Shaping a minibinder for a flagellar protein

A loop phenylalanine, set between a hydrophobic patch and a pair of acidic side chains, marks the binding site on this target, a flagellar protein from Alphaproteobacteria. Every structure and change in binding described here comes from computation, not experiment.

Target sequence: MPLKFVLRPNEKVIINGAVIGAGDRPGSFFLYNTANFLRGREVLKEEQIDSIEKKLYFVIQLVYIFPEDATLNLQRFASILDETRQARPDAAKTLGEIERLVEARNYYRALKLCRKMFKSGDGGTGDGGSADGGTGDDDDAPANDRMP

Starting binder, 80 residues: SEAEEMLRLIKRLARAPRSPRSIRILRRIARSPRLRRLFVKVMVENGIDDFALIDAYRLVRHRELIRRLDGEEDEDDEEQ

A model of the two together, with the target as the first chain:
């Protein structure tokens, strides 16, 4: 089954490192092959890296977006993962899941889990019980209708 | 050989990977699929694990991507 996705005007996606946009009107598309798909709003910018969790996200997204560079980036990922384990022993279970997903080359789900570890303010009143813990939502999976 | 030339270039880049000259070279490598593949191949085959150089390359690759996401295609645009 091909992946269906919709782009809003001025919305962009990355497909295997290529940036594709709809321009001034929305478009509906089908992706007929497996590809490394990431929406532009999911891309962490360098200047946004202000925590070890975002540093981990950044290296995973580079492995995902640039598959020809993966050997170089995975060496860096292993180093940053160890650093994150030392800084966040409370997140050991989530970090173990991230590691397993990266080993399985499921980089998109690894990114989703890693994003759940960002800033504890998701609950609006500090880190409520839902701030971390791997509550995987399907809010924008590439194969699903989250963004189409 | 082309691999030997790339290895010599990598050794020069590693001496000052964040210098303006090195960044310009890394950008040229990153913009060419052929040079990217050769760069990665030579790095891996020679066991080069220089994080400063790898980080500089990653940042160049990422900055080129961000420029395209932000729609800055003509200002510093580069083509394959």

The binder's third helix lies against target residues Glu68, Asp69, Thr71 and Leu72. Its fourth runs from target Arg76, past Phe66 and Glu46, to a hydrophobic patch around Ile14 and Val19. Each candidate is made from the parent sequence, the best design so far, and its mutations are carried forward only if predicted binding improves. Mutations always refer to the binder.

Candidate 1. What does Phe39Thr/Leu65His/Leu69Lys do?

Result: Predicted binding is greatly reduced, and the binder cannot be placed reliably. The two leucines had covered target Ile14, Val19, Val43, Ile65 and Phe66, while Phe39 hardly reached the target. Polar side chains probably suit this greasy surface poorly, though no mutation is tested alone.

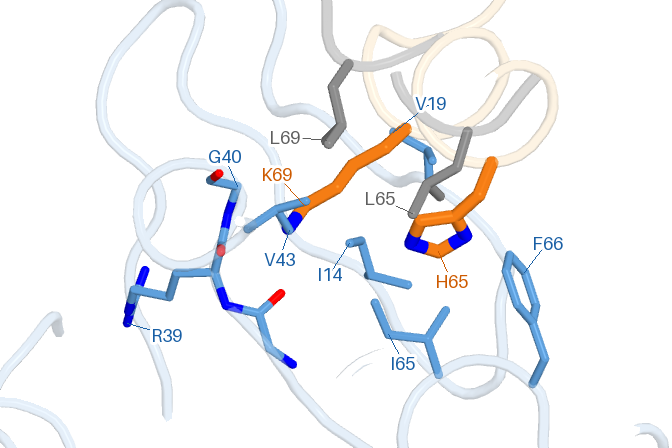
Leu65His/Leu69Lys overlaid on the parent's pose, old side chains gray and new ones orange, with target Ile14, Val19, Ile65 and Phe66 in blue. Dashes in these pictures mark polar contacts in a single prediction; the text counts only contacts that most of the models share.

Candidate 2. How does Val40Leu/Phe51Pro/Ile54Met fare?

Result: It is predicted to bind better and becomes the parent sequence. Binder Leu40 and Met54 keep their predecessors' contacts around target Leu72, while Pro51 gives up the packing against target Arg76. Binder Arg58 gains a hydrogen bond to the target's Leu72 backbone. No single mutation can take the credit.

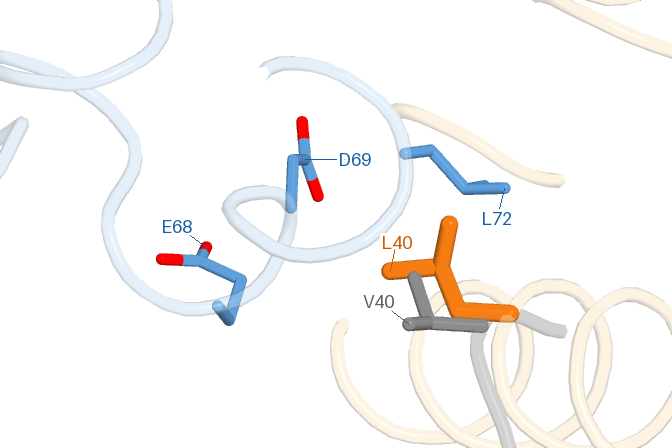
Val40Leu beside target Glu68, Asp69 and Leu72.

Candidate 3. What follows from Leu59Asn alone?

Result: Predicted binding is reduced. Both side chains rest against target Glu46, and asparagine adds a hydrogen bond to it. That bond may not repay the loss of hydrophobic surface and the cost of stripping water from an amide.

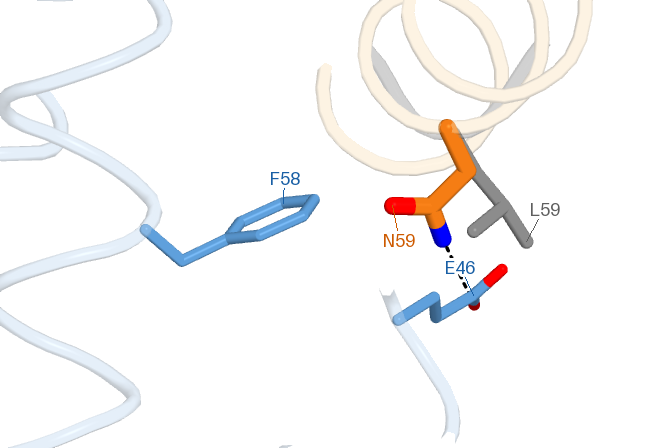
Leu59Asn with target Glu46 and Phe58.

Candidate 4. What is the effect of Asp70Pro?

Result: This candidate is predicted to bind worse. The salt bridge to target Lys45 disappears, as do hydrogen bonds from binder Tyr57 to target Asp69 and from the binder's Leu69 backbone to target Lys12. Besides removing a charge, proline may distort the end of the helix.

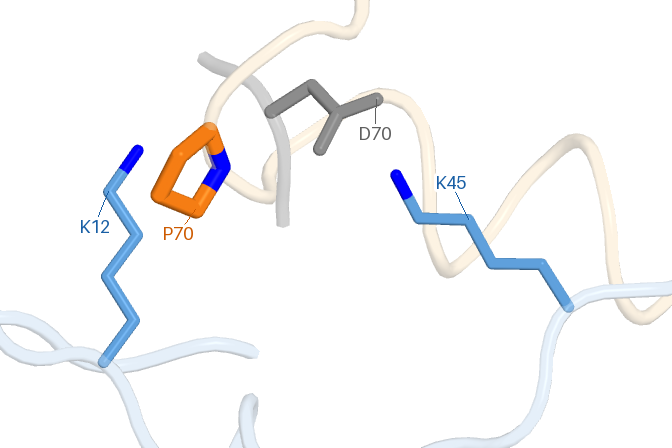
Asp70Pro near target Lys12 and Lys45.

Candidate 5. How does Leu59Val/Arg63Lys/Leu65Met compare with its parent?

Result: Predicted binding is reduced. Val59 still touches target Glu46, and Lys63 keeps the salt bridge to it. Met65 retains target Ile14 and Phe66 but trades Ile65 for Gly17. Such similar contacts leave the cause unclear.

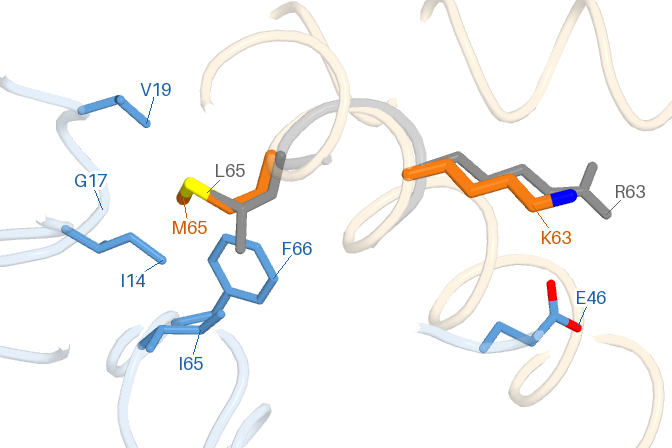
Leu65Met and Arg63Lys with target Ile14, Gly17, Glu46, Ile65 and Phe66.

Candidate 6. What happens with Arg58Gly?

Result: Predicted binding is greatly improved, and Gly58 joins the parent sequence. The arginine had leaned on target Leu62 and Arg76 and hydrogen-bonded to Asn73 and the Leu72 backbone, whereas glycine only grazes Leu62. But the arginine also held its positive charge close to target Arg76, and relief of repulsion or crowding probably outweighs the lost bonds. Binder Met43 now reaches target Leu72, and binder Met54 reaches target Arg76.

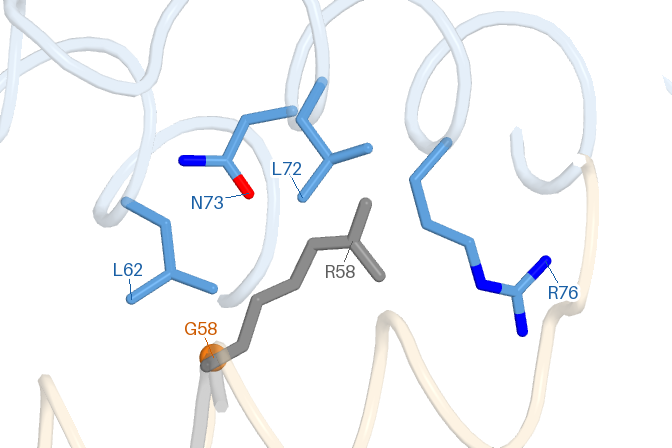
Arg58Gly among target Leu62, Leu72, Asn73 and Arg76.

Candidate 7. What does Asp49Met/Asp55Glu/Leu59Tyr bring?

Result: It is predicted to bind worse. Met49 swaps a hydrogen bond to target Gln75 for packing on Gln75 and Leu72. Glu55 keeps the salt bridge to target Arg76, and Tyr59 spreads from target Glu46 onto Ile49 and Phe58. The added contacts do not explain the decline.

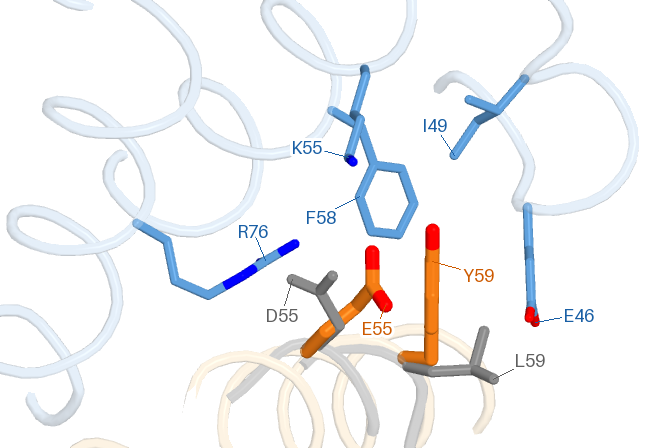
Leu59Tyr and Asp55Glu with target Glu46, Ile49, Phe58 and Arg76.

Candidate 8. What about Asp49Glu/Asp55Glu/Arg68Leu?

Result: Predicted binding is reduced. The longer acids lose the hydrogen bond to target Gln75 and the salt bridge to target Arg76, while Leu68 sits on target Val19 as arginine did. Keeping a charge may not be enough when its reach changes.

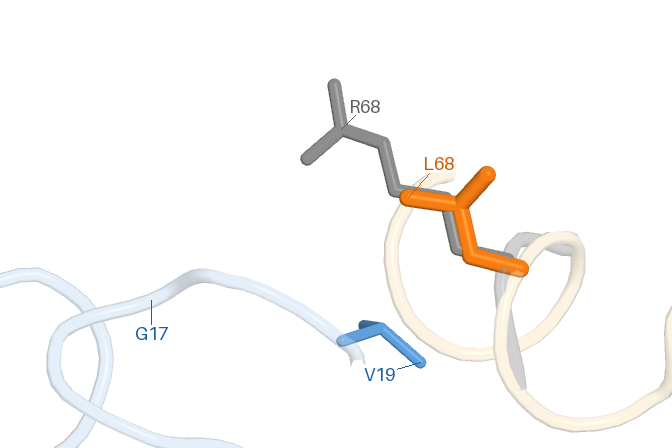
Arg68Leu beside target Gly17 and Val19.

Candidate 9. How does Leu40Asn/Arg61Trp/Arg68Trp perform?

Result: It is predicted to bind much worse. Trp61 stays against target Phe66, but a hydrogen bond to Asp69 replaces the salt bridges to target Glu68 and Asp69. Asn40 also bonds to that aspartate. Trp68 keeps target Val19, which binder Leu69 loses. The missing charge pairing is a plausible contributor.

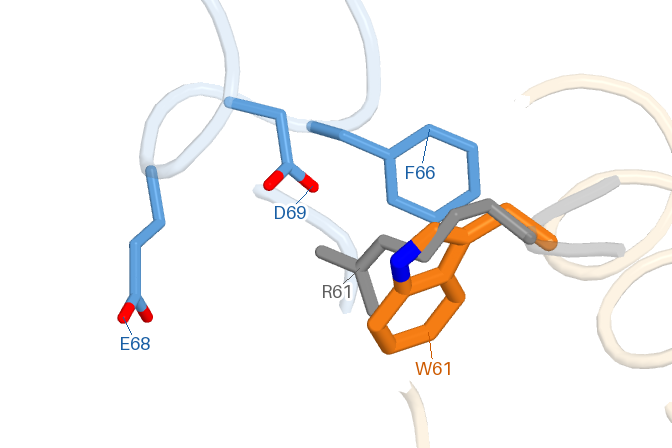
Arg61Trp with target Phe66, Glu68 and Asp69.

Candidate 10. What comes of Arg36Lys/Asp55Glu/Arg68Lys?

Result: Predicted binding is reduced. Lys36 forms a salt bridge with target Glu68, which arginine only brushed in the parent. Glu55 still pairs with target Arg76, and Lys68 still meets target Val19. Binder His62 shifts from target Lys45 and Glu46 toward Leu44, but no clear cause emerges.

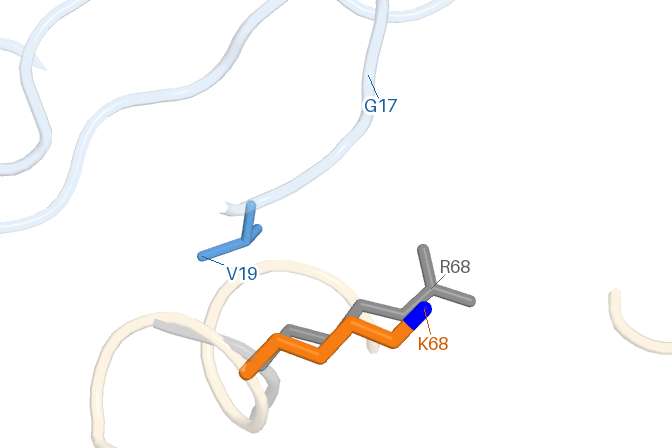
Arg68Lys beside target Gly17 and Val19.

Candidate 11. Where does Leu40Tyr/Arg61Lys/Leu69Met lead?

Result: The design is predicted to bind worse. Tyr40 adds a hydrogen bond to the target's Glu68 backbone, and Lys61 preserves arginine's salt bridges. However, Met69 lacks leucine's contact with target Ile14, and binder Val44 leaves target Thr71, suggesting a looser fit at both places.

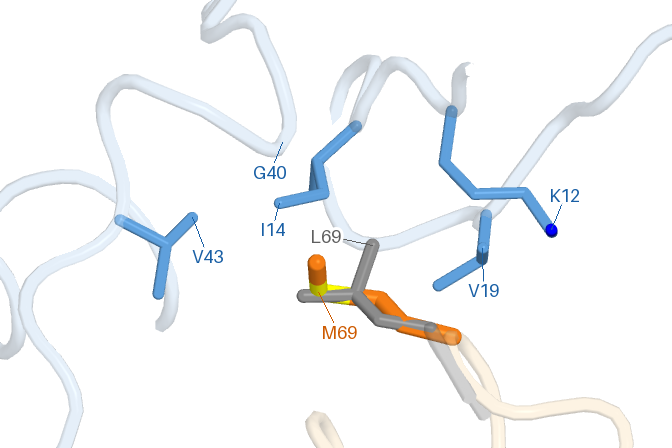
Leu69Met among target Lys12, Ile14, Val19, Gly40 and Val43.

Candidate 12. What does Leu40Phe/Arg61Tyr/Arg68Lys do?

Result: Predicted binding is sharply reduced, with no trustworthy pose from which to read new contacts. Tyrosine cannot reproduce binder Arg61's salt bridges to target Glu68 and Asp69, although the other mutations may also contribute.

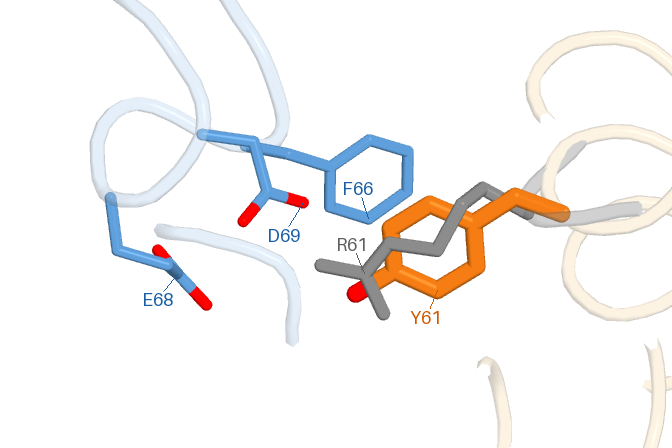
Arg61Tyr with target Phe66, Glu68 and Asp69.

Candidate 13. How does Leu40Phe/Asp49Gln/Asp70Ser fare?

Result: It is predicted to bind far worse. Phe40 still lies on target Asp69 and Leu72, but binder Val44 loses target Thr71, as it did alongside Tyr40. An aromatic ring here may push the third helix out of place. Gln49 also drops the hydrogen bond to target Gln75, while position 70 makes little contact before or after.

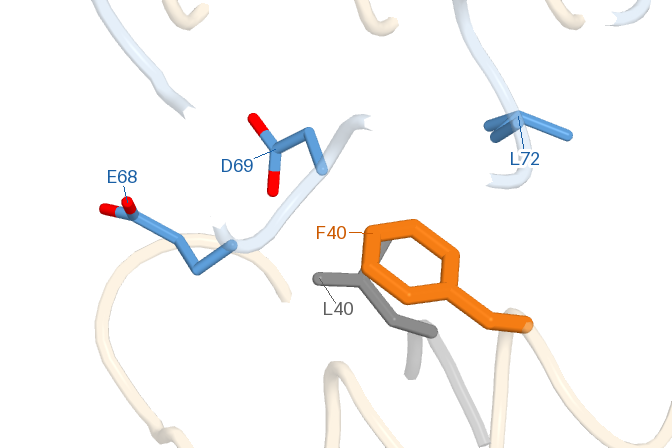
Leu40Phe beside target Glu68, Asp69 and Leu72.

Candidate 14. What follows from Arg36Thr/Leu65Arg/Leu69Phe?

Result: Predicted binding is greatly reduced. Arg65 leaves target Ile14 and Ile65 for Val19, Phe66 and a hydrogen bond to the Gly17 backbone. Phe69 touches more of the target's nearby strand, binder Arg68 loses target Val19, and position 36 remains marginal. Added charge and bulk probably fit the hydrophobic patch poorly.

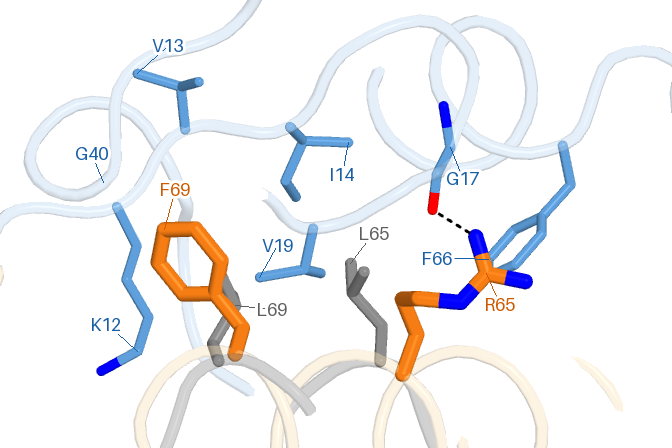
Leu69Phe and Leu65Arg with target Ile14, Gly17, Val19 and Phe66.

Candidate 15. What is the effect of Arg63Lys alone?

Result: The lysine version is predicted to bind worse. The salt bridge to target Glu46 survives, while binder His62 exchanges its hydrogen bond to that residue's backbone for bonds to target Leu44 and Gln61. Arginine's longer reach and broad charged group may give better geometry here.

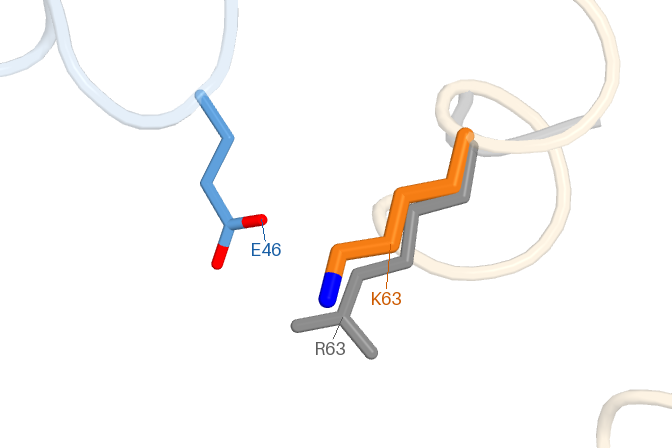
Arg63Lys facing target Glu46.

Candidate 16. What happens with Arg36Ala/Arg61Glu/Asp70Ser?

Result: Predicted binding is strongly reduced. Glu61 still touches target Phe66, but loses the salt bridges and puts a negative charge near target Asp69. Binder positions 36 and 70 made only glancing contacts in the parent, so the charge reversal is the likeliest cause, though it is not isolated.

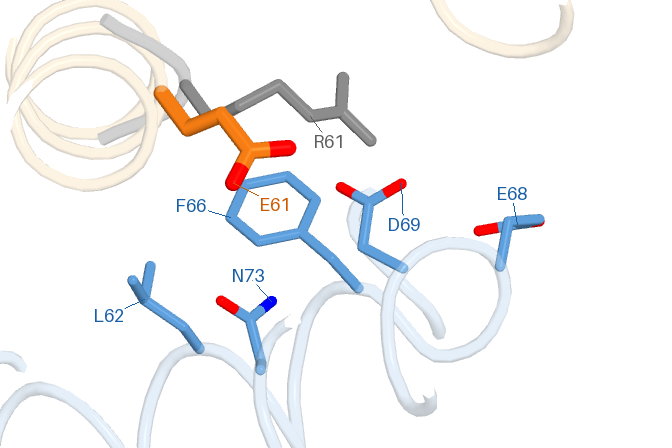
Arg61Glu with target Phe66, Glu68 and Asp69.

Candidate 17. How does Asp49Gln/Asp50Ser/Met54Ile compare with its parent?

Result: Predicted binding is improved, making this the parent sequence. Gln49 gives up the hydrogen bond to target Gln75, position 50 still has no lasting contact, and the restored Ile54 covers target Leu72 and Arg76 as methionine did. Binder Pro51 and Asp55 now pack against target Arg76, and binder Leu40 against target Glu68. Together the mutations may let the helices settle more snugly.

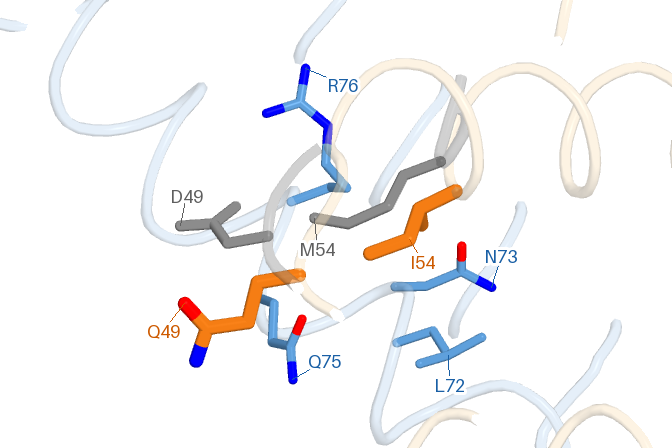
Met54Ile and Asp49Gln with target Leu72, Asn73, Gln75 and Arg76.

Candidate 18. What does Arg36Glu/Arg61Ile/Leu69Asn bring?

Result: It is predicted to bind much worse, and no dependable pose emerges. Both arginines had paired with target Glu68, and Leu69 had covered target Ile14, Val19 and Val43. Charge pairing and hydrophobic packing probably suffer together.

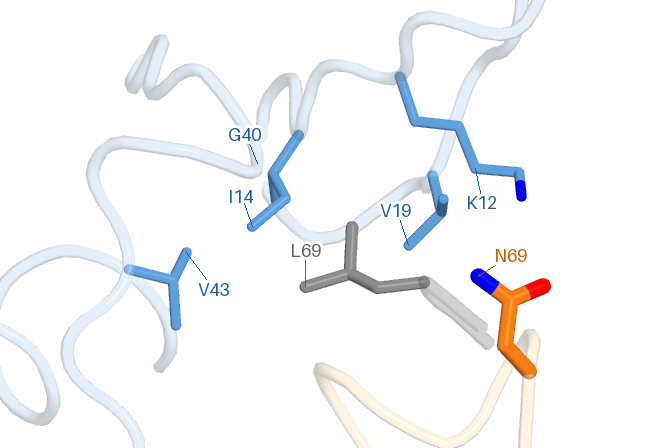
Leu69Asn overlaid on the parent's pose, with target Lys12, Ile14, Val19, Gly40 and Val43.

The best design overall is candidate 17, which differs from the start by Val40Leu/Asp49Gln/Asp50Ser/Phe51Pro/Arg58Gly. It is predicted to bind far better than the starting binder, with a confidently modelled interface.

Final sequence: SEAEEMLRLIKRLARAPRSPRSIRILRRIARSPRLRRLFLKVMVENGIQSPALIDAYGLVRHRELIRRLDGEEDEDDEEQ

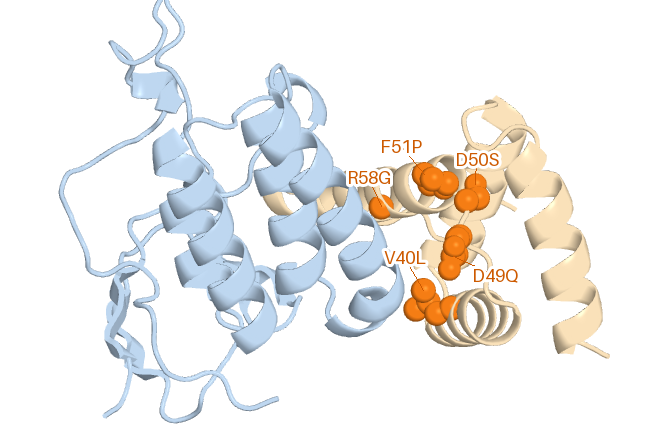
The final complex, with the target pale blue, the binder pale orange and side chains that differ from the start as orange spheres.

The predictions favor leucines at binder positions 65 and 69, covering the target's patch of Ile14, Val19, Val43, Ile65 and Phe66. They favor binder Arg61 against target Glu68 and Asp69, with binder Arg36 alongside. Around target Leu72 they prefer nonaromatic hydrophobic side chains, the binder's Leu40, Met43 and Ile54, with binder Asp55 pairing with target Arg76. These preferences rest on modelled contacts and combined mutations. Single mutations give firmer support to binder Leu59 over asparagine and Arg63 over lysine beside target Glu46, and above all to glycine over arginine at binder position 58.

The predictions disfavor a bulky positive side chain beside target Arg76. On the binder, they also argue against proline at 70, aromatic rings at 40, loss of the positive charge at 61, and polar or charged replacements at 65 and 69.